Mutating an antibody Fv against a DUF721 domain-containing protein

The target, a DUF721 domain-containing protein from a Bacteroidales bacterium, or possibly one domain of it: MGEPKSIGELLSKTLYNYKIEKKYALALIKANWEALVGSYIAQNTNSLDLRNKTLYININSAIIRYELSLQTEELVKRINLLFPYKIVHKINV

The starting antibody Fv: VH: DVQLKQSGPGLVQPSQSLSITCTVSGFLLILADIHWVRQSPGKGLEWLGVIRFDDTTYYNAAFISRLTISKDNSKSQVFFKMNSLQANDTGIYYCGRTILLRFIDYWGQGTSVTVSS VL: DIQMTQTTSSLSASLGDRVTISCRASQDIRSYLNWYQQKPDGTVKLLIYYASELQSGVPSRFSGSGSGTDYSLTISNLEQEDIATYFCQQSYSSSWTFGGGTKLEIK

A model of the two together, with the target as the first chain:
């Protein structure tokens, strides 16, 4: 469908074009973290931080860190589905 | 409450098409990959294909010519269609969820399919 | 395709026994090996992923081991509810394949 987006979506893009973008983006990622990575990774995630378009993921398991490091490009794609444009460019595990 | 509920016909005539709908709840389909696996007396469990979170599909080479997987994220439904069924396609067909790691963590209840001769 | 072999197709054991089910891959699958339980009613559940990691909610009497081409599932202190068929599956390649299954029955 090629219809124009709603005013709500356009306002959302405007907010994400500026510094406020990081705070809202991180909160949305945190709220959906289990949906994005599954319960096993979510349960072992100590913290998430978004700095300079890089999402820093602190994992308390070496096995999970290794497995997630193989999937970072896929995870970037999944995370950016939550946004009208690309917010996360890189993942650091 | 992750659930994958399957619907579709149990009896199919030869050369006809099989259609199964996998309706999901307890997670966002747009963030998940949905795999299809069947179990037959002759070949056991066979992976048939996947529709990824981004609508990309991959099919087992043996089925690619007659299998289509599609989805509707807004209805939380994944659609499985396989054409030209024959007797050796008799079996139980499952949908299954993968989030990020390479395993199916939740399975549908299965759809028993009999292709009458 | 990577062939997955479970040489024991059926296995009979007593309650309380320790049972080991073997699975062999035709090439190194780097521990991308999962175990599934299929109950007699057809329901399927994940038990073990990445060769040895126990899925949430699975009793600790289930364990997995192995690496390379050789893997095993161990069930200690066998219970009546463990009557099922157990399948190994590799997810190393993009074309996932399953072992033939091992049907476990209680004497």
């Amino acid at each position: 469908m090629g219809e124009p987006k709603s005013i709500g979506e356009l306002l959302s893009k405007t907010l994400y074009n500026y510094k406020i973008e990081k705070k809202y983006a991180l909160a949305l990622i945190k709220a959906n973290w289990e949906a994005l990575v599954g319960s096993y990774i979510a349960q072992n995630t100590n913290s998430l931080d978004l700095r300079n378009k890089t999402l820093y993921i602190n994992i308390n398991s070496a096995i999970i860190r290794y497995e997630l490091s193989l999937q970072t490009e896929e995870l970037v794609k999944r995370i950016n589905l939550l946004f009208p444009y690309k917010i996360v460019h890189k993942i650091n595990v | 409450d992750v659930q994958l509920k399957q619907s579709g016909p149990g009896l199919v005539q030869p050369s006809q098409s099989l259609s199964i709908t996998c309706t999901v709840s307890g997670f966002l389909l747009i963030l998940a990959d949905i795999h299809w696996v069947r179990q037959s007396p002759g070949k056991g469990l066979e992976w048939l294909g996947v529709i990824r979170f981004d609508d990309t599909t991959y099919y087992n080479a043996a089925f690619i010519s007659r299998l289509t997987i599609s989805k509707d994220n807004s209805k939380s439904q994944v659609f499985f269609k396989m054409n030209s069924l024959q007797a050796n396609d008799t079996g139980i067909y499952y949908c299954g969820r993968t989030i990020l790691l390479r395993f199916i963590d939740y399975w549908g209840q299965g759809t028993s399919v009999t292709v009458s001769s | 395709d990577i062939q997955m072999t479970q040489t024991t197709s059926s296995l009979s054991a007593s309650l309380g026994d320790r049972v080991t089910i073997s699975c062999r891959a035709s090439q190194d699958i780097r521990s991308y090996l999962n175990w599934y339980q299929q109950k007699p009613d057809g329901t399927v559940k994940l038990l073990i992923y990445y060769a040895s990691e126990l899925q949430s909610g699975v009793p600790s009497r289930f364990s997995g081991s192995g690496s390379g081409t050789d893997y095993s599932l161990t069930i200690s202190n066998l219970e009546q509810e463990d009557i099922a068929t157990y399948f190994c599956q590799q997810s190393y390649s993009s074309s996932w394949t399953f072992g033939g299954g091992t049907k476990l029955e209680i004497k």

All structures and binding effects here came from computation, not measurement. Residues are numbered sequentially along each chain, and each round was compared with the incumbent, the best design so far.

The site was largely helical. It offered hydrophobic target residues such as Leu36, Val37, Ile41 and Leu81, the aromatic Tyr40, and the charged Glu67, Glu74, Lys77 and Arg78. The heavy-chain CDR loops covered most of it, while the light chain met target Tyr40, Ile63 and Glu67.

Carrying heavy-chain Asp33 to Trp, Arg52 to His and Ile99 to Gln, the first variant was predicted to bind far worse than the starting design. Asp33 had formed a salt bridge with target Arg78, Arg52 another with target Glu74, and Ile99 had rested against target Val37 and Gly38. No reliable pose emerged, so the loss could not be traced to any one mutation.

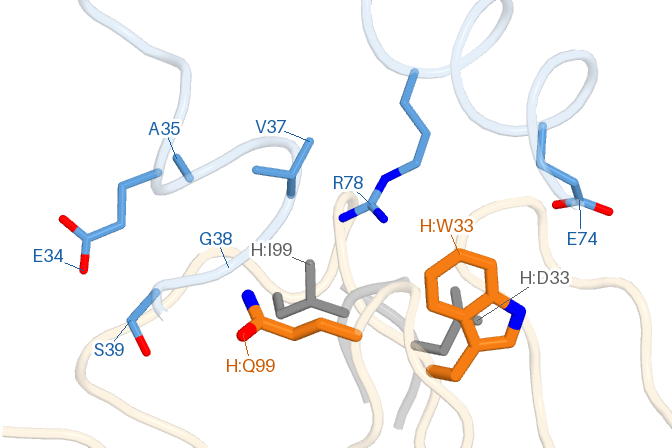
Heavy-chain Ile99 to Gln and Asp33 to Trp near target Val37, Glu74 and Arg78, with old side chains gray, new ones orange and target residues blue. Each close-up shows one of several predicted models, with close polar atoms joined by dashes; some don't hold up in repeat predictions, and the text doesn't count them.

Introducing heavy-chain Leu28 to Asn, Ile99 to Leu and Arg102 to Gln gave no real shift in predicted binding. Leu28 and Arg102 had only grazed the target. Leu99 kept the hydrophobic contact with target Val37, though not the contact with Gly38 or the backbone hydrogen bond to Arg78. The incumbent stayed.

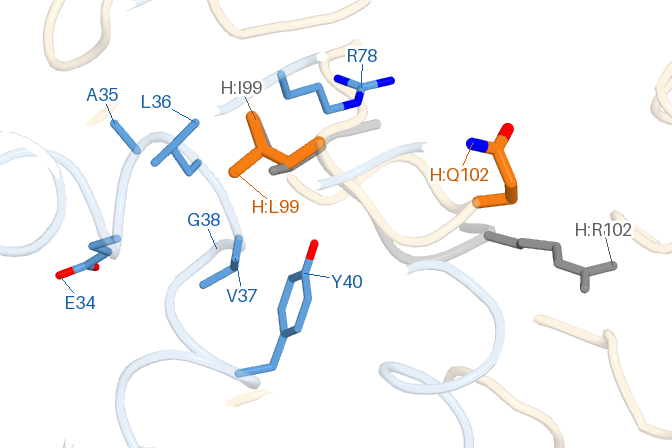
Heavy-chain Ile99 to Leu and Arg102 to Gln near target Val37, Gly38 and Tyr40.

The next round looked at heavy-chain Phe53 to Leu, Ile99 to Pro and Leu100 to Phe, and the prediction was sharply reduced binding. Phe53 had lain against target Lys77, Arg78 and Leu81, and Leu100 against target Val37, Gln71 and Arg78. Proline restricts the backbone and phenylalanine needs more room than leucine, so either might have disturbed CDR-H3, but the pose was too uncertain to tell.

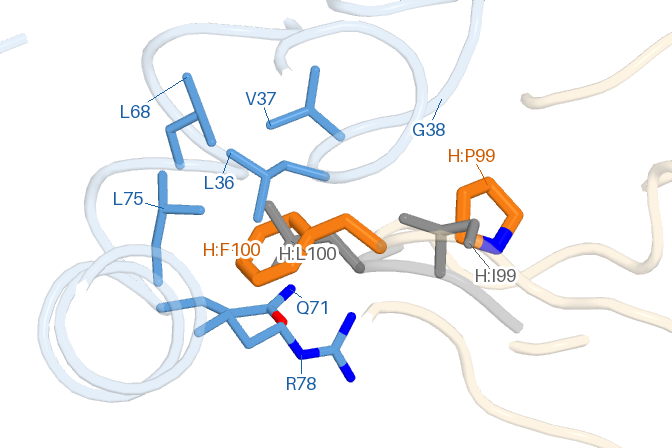
Heavy-chain Leu100 to Phe and Ile99 to Pro near target Val37, Gln71 and Arg78.

The expected effect on affinity of heavy-chain Arg52 to Tyr with Leu100 to Asn was strongly detrimental. The pair removed the charge that had bridged to target Glu74 and put a polar amide where leucine had met target Val37. Both were plausible costs, though no dependable pose was found.

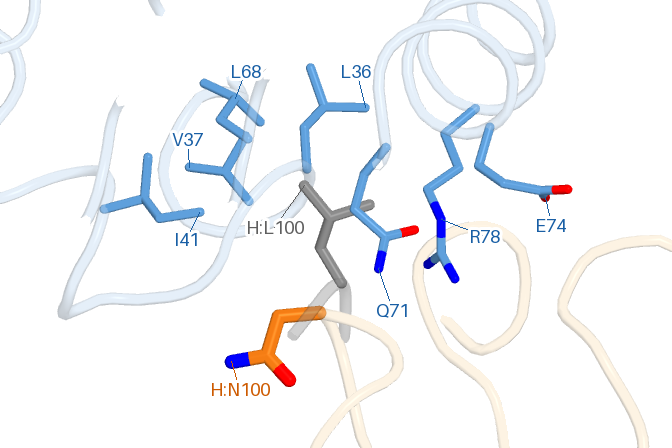
Heavy-chain Leu100 to Asn, laid onto the earlier design's pose, near target Val37, Gln71 and Arg78.

With heavy-chain Leu28 to Arg, Leu31 to Val and Arg102 to His, the binder was modelled to bind worse than the incumbent. Val31 still met target Ala35 and Leu36 but no longer reached Leu81, suggesting that valine was too short for this patch. Positions 28 and 102 remained marginal, while heavy-chain Leu100 shifted from target Val37 and Arg78 to Glu74.

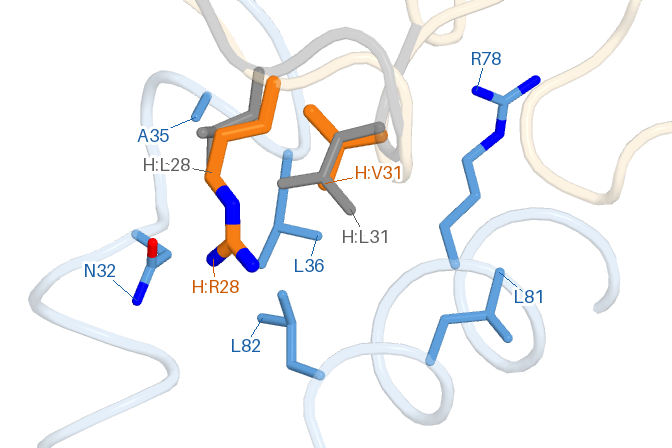
Heavy-chain Leu31 to Val and Leu28 to Arg near target Asn32, Leu36 and Leu81.

Heavy-chain Asp33 to Ser and Leu101 to Tyr, introduced with light-chain Tyr50 to Arg, brought a steep decline in predicted binding. Beyond giving up the salt bridge to target Arg78, they enlarged the residue beside target Ile41 and Glu67 and placed a charge where a ring had met target Ile63. The modelling settled on no trustworthy pose.

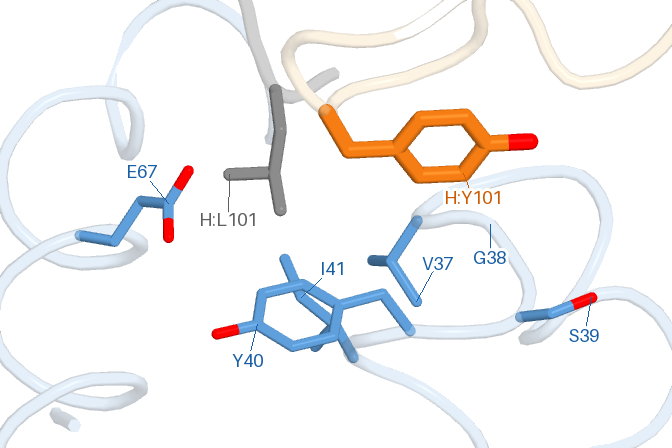
Heavy-chain Leu101 to Tyr near target Tyr40, Ile41 and Glu67.

For heavy-chain Phe53 to Ala with light-chain Tyr50 to Ile, the predicted call was little change. Ala53 lost nearly all the ring's packing, but neighboring heavy-chain Asp54 gained a salt bridge with target Lys77, which may have compensated. Light-chain Ile50 lay against target Glu67 instead of Ile63. Neither mutation was kept from this round.

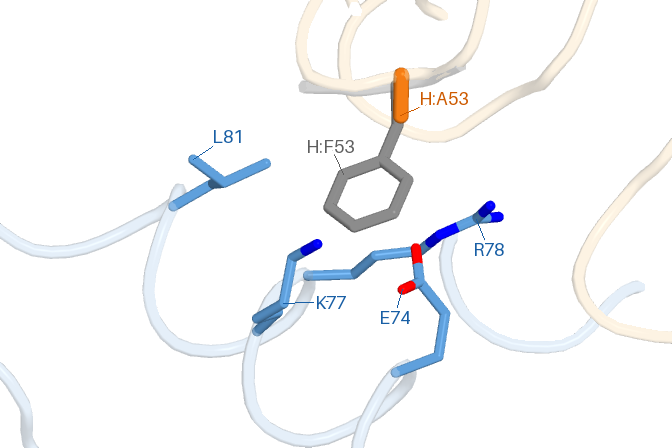
Heavy-chain Phe53 to Ala near target Lys77, Arg78 and Leu81.

From heavy-chain Leu28 to His with Leu101 to Val, essentially no effect on affinity was expected. His28 made no lasting contact. Val101 drew away from target Ile41 and Glu67 and only brushed Tyr40, so a smaller aliphatic side chain seemed tolerable there. The starting design remained the incumbent.

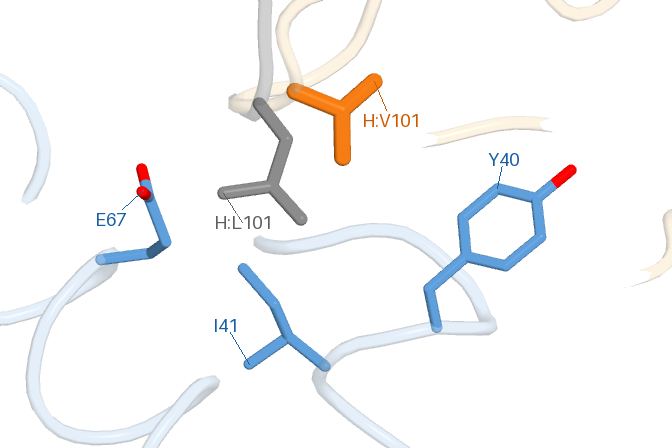
Heavy-chain Leu101 to Val near target Tyr40, Ile41 and Glu67.

Carrying light-chain Tyr49 to Phe and Glu53 to Gln, the binder was predicted to bind better, and became the incumbent. Phe49, a framework residue, kept the packing against target Tyr40. Gln53 gave up a hydrogen bond to that tyrosine and grazed target Ile63, while heavy-chain Leu100 gained contact with target Glu74. Shedding a hydroxyl and a charge may have made this surface easier to bury, but the two mutations were not separated.

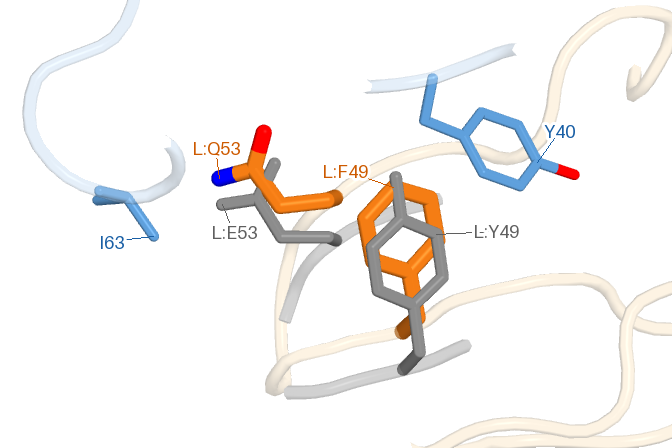
Light-chain Glu53 to Gln and Tyr49 to Phe near target Tyr40 and Ile63.

Introducing heavy-chain Leu31 to Glu, Asp33 to Val and Phe53 to Gln produced a large drop in computed binding. Leu31 and Phe53 had both covered target Leu81, which polar replacements would probably do poorly, and valine offered no polar partner for target Arg78. Without a credible pose, these remained inferences.

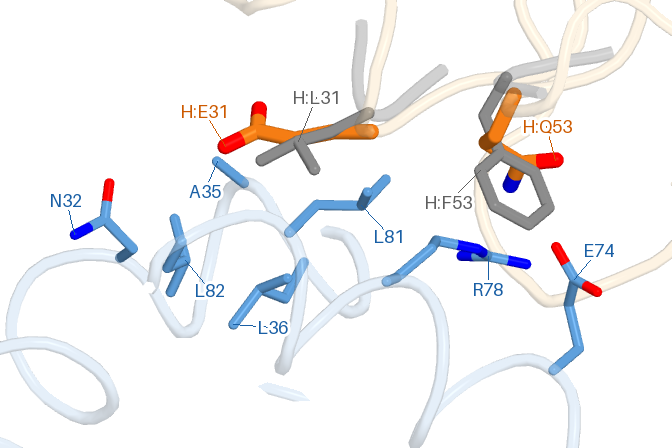
Heavy-chain Leu31 to Glu and Phe53 to Gln near target Leu36, Arg78 and Leu81.

Next came heavy-chain Arg52 to Pro with Asp105 to Tyr, predicted to reduce binding severely. Asp105 had held no stable target contact, whereas Arg52 had bridged to target Glu74. Losing that bridge was a likely cost, although either mutation could also have reshaped its loop, and no clear pose was obtained.

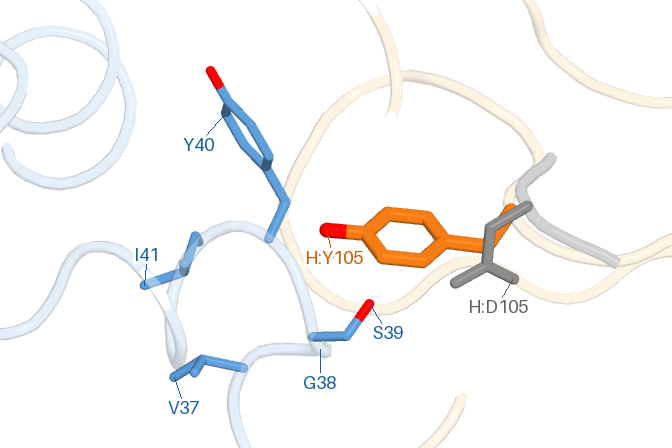
Heavy-chain Asp105 to Tyr near target Ser39 and Tyr40.

The computed effect of heavy-chain Ile99 to His, Leu101 to Phe and Ile104 to Leu on affinity was very unfavorable. His99 still met target Val37 and Gly38, Phe101 extended from target Ile41 to Glu67 and Leu68, and position 104 stayed off the target. However, heavy-chain Leu31 lost target Ala35 and Leu81. The rings in CDR-H3 may have gained local packing at the expense of the overall fit.

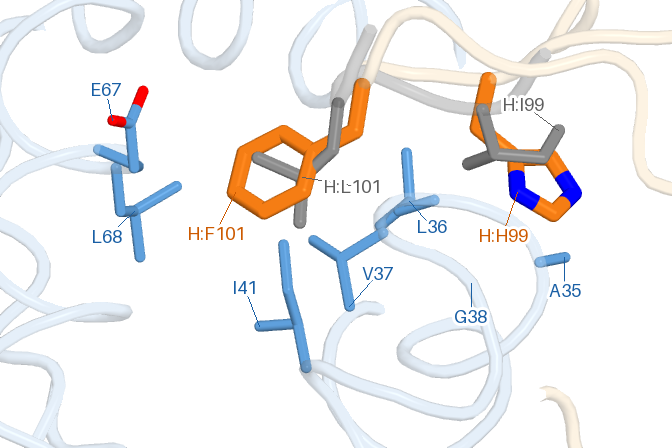
Heavy-chain Ile99 to His and Leu101 to Phe near target Val37, Ile41 and Leu68.

Bearing heavy-chain Tyr58 to Arg with light-chain Phe49 to Tyr and Gln53 to Glu, the variant was expected to bind worse than the incumbent. Position 58 made no steady contact either way. Light-chain Tyr49 still met target Tyr40, Glu53 only skimmed it, and heavy-chain Leu100 lost target Glu74. This was consistent with undoing the earlier light-chain gain.

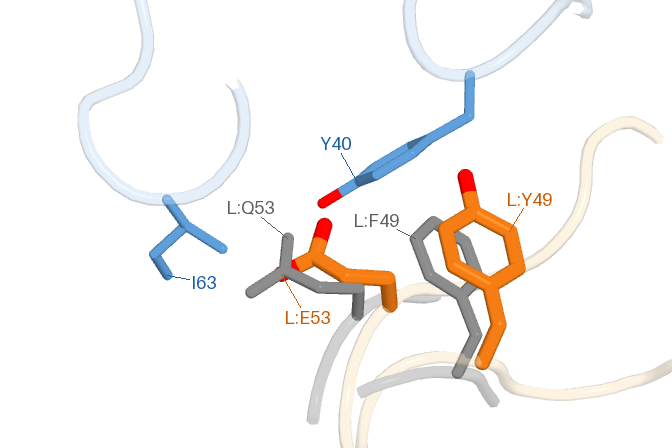
Light-chain Gln53 to Glu and Phe49 to Tyr near target Tyr40 and Ile63.

Introducing heavy-chain Ile30 to Arg, Asp33 to Asn and Arg102 to Lys improved predicted binding, and all three were carried forward. Where Ile30 had grazed target Leu81, Arg30 hydrogen-bonded to its backbone. Asn33 gave up the salt bridge with target Arg78 but also removed a negative charge from beside target Glu74. Lys102 only brushed target Gln71. The bridge was therefore dispensable here, perhaps because a neutral amide suited a spot between opposite charges.

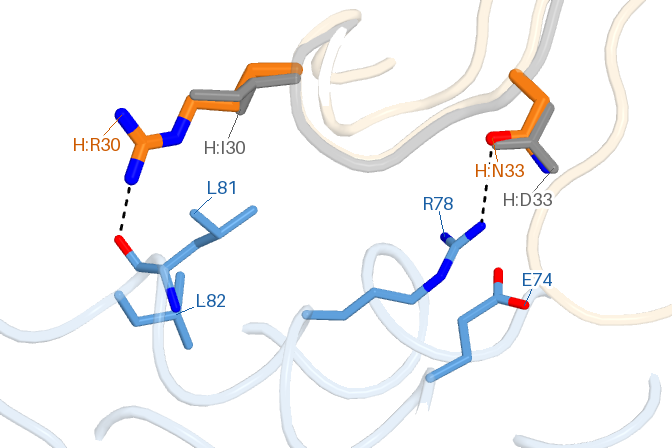
Heavy-chain Asp33 to Asn and Ile30 to Arg near target Glu74, Arg78 and Leu81.

The following round examined heavy-chain Arg30 to Ala and Thr56 to Asn with light-chain Phe49 to Tyr, and the prediction was weaker binding. Ala30 could not hydrogen-bond through its side chain to target Leu81, and position 56 stayed clear of the target. Light-chain Tyr49 still met target Tyr40, but light-chain Gln53 lost a hydrogen bond to it that had formed in the incumbent. Either loss could have mattered.

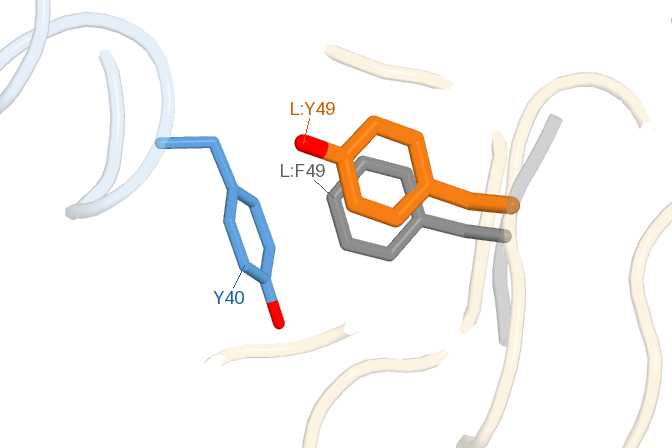
Light-chain Phe49 to Tyr beside target Tyr40.

The expected effect on affinity of heavy-chain Ile99 to Gly with light-chain Phe49 to Ile and Tyr50 to Ile was beneficial, making this the new incumbent. Gly99 lost the packing against target Val37 and Gly38 but kept the backbone hydrogen bond to Arg78. The light-chain isoleucines preserved the contacts with target Tyr40 and Glu67. Heavy-chain Leu31 now also reached target Asn32 and Leu82, and heavy-chain Arg97 formed a salt bridge with target Glu34. The smaller side chains together may have let the antibody settle closer.

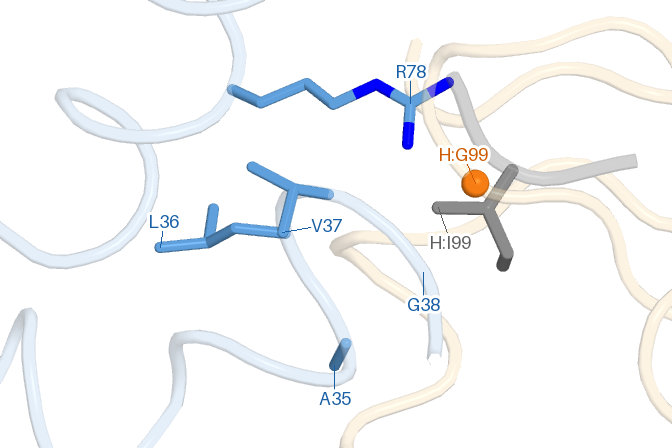
Heavy-chain Ile99 to Gly near target Val37, Gly38 and Arg78.

Carrying heavy-chain Phe53 to Arg, Gly99 to Leu and Leu101 to Met, the binder was predicted to bind worse. Arg53 bridged to target Glu74, but sat near the like charges of Lys77 and Arg78 and lost Leu81. Met101 kept the leucine's contacts. Leu99 met target Val37 without the backbone hydrogen bond to Arg78, and heavy-chain Leu31 lost target Asn32, Ala35 and Leu82, as though restored bulk had undone the closer fit.

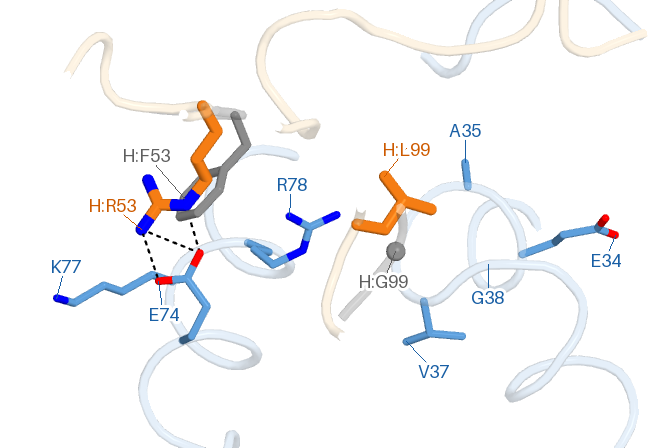
Heavy-chain Phe53 to Arg and Gly99 to Leu near target Val37, Glu74, Lys77 and Arg78.

Introducing heavy-chain Arg30 to Lys and Lys102 to Arg with light-chain Ile49 to Tyr left predicted binding about level, and the incumbent stood. Lys30 hydrogen-bonded to the backbone of target Leu81, against which Arg30 had been resting, and position 102 stayed off the target. Light-chain Tyr49 met target Tyr40 as isoleucine had, though light-chain Gln55 lost its hydrogen bond to target Ser39. Tyrosine at 49 was thus no clear liability in this setting.

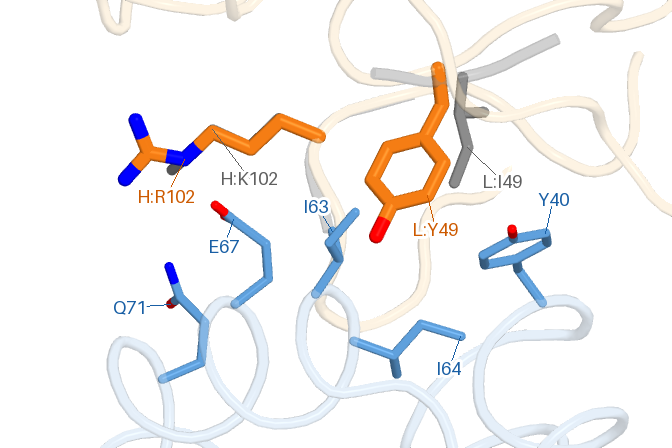
Light-chain Ile49 to Tyr and heavy-chain Lys102 to Arg near target Tyr40, Glu67 and Gln71.

The best design overall came from round sixteen and was predicted to bind far better than the start, with a confidently modelled interface. It carried heavy-chain Arg30, Asn33, Gly99 and Lys102, and light-chain Ile49, Ile50 and Gln53.

Its sequence: VH: DVQLKQSGPGLVQPSQSLSITCTVSGFLLRLANIHWVRQSPGKGLEWLGVIRFDDTTYYNAAFISRLTISKDNSKSQVFFKMNSLQANDTGIYYCGRTGLLKFIDYWGQGTSVTVSS VL: DIQMTQTTSSLSASLGDRVTISCRASQDIRSYLNWYQQKPDGTVKLLIIIASQLQSGVPSRFSGSGSGTDYSLTISNLEQEDIATYFCQQSYSSSWTFGGGTKLEIK

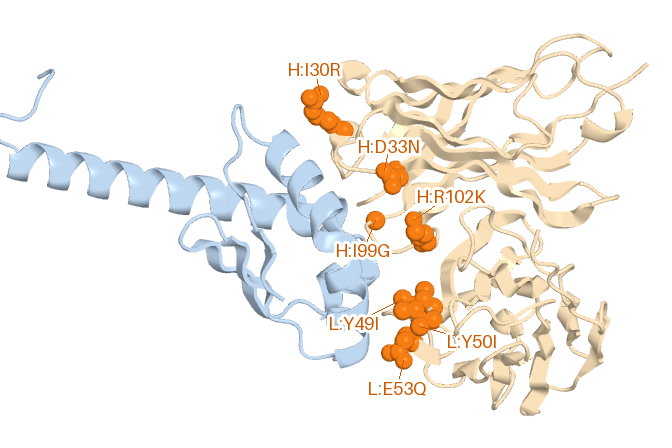
The final complex, with the target pale blue, the binder pale orange and side chains that differ from the start as orange spheres.

The predictions favored an interface built on heavy-chain Leu31, against target Ala35, Leu36, Leu81 and Leu82, and heavy-chain Leu100, against target Val37, Ile41 and Leu75. Heavy-chain Arg52 supplied a salt bridge to target Glu74. Every variant that replaced one of these three fared worse, although always alongside other mutations. Heavy-chain Arg97 paired with target Glu34, and heavy-chain Asp105 and light-chain Gln55 hydrogen-bonded to target Ser39.

Around that core, the predictions favored glycine at heavy-chain 99, a neutral amide at 33, a long basic side chain at 30 and a modest aliphatic one at 101. Phenylalanine suited heavy-chain 53, though alanine was tolerated. On the light chain, they favored hydrophobic packing against target Tyr40 from position 49, with isoleucine at 50 and an uncharged 53. They argued against rings at heavy-chain 99 to 101, polar replacements for the core leucines, and extra positive charge beside target Lys77 and Arg78.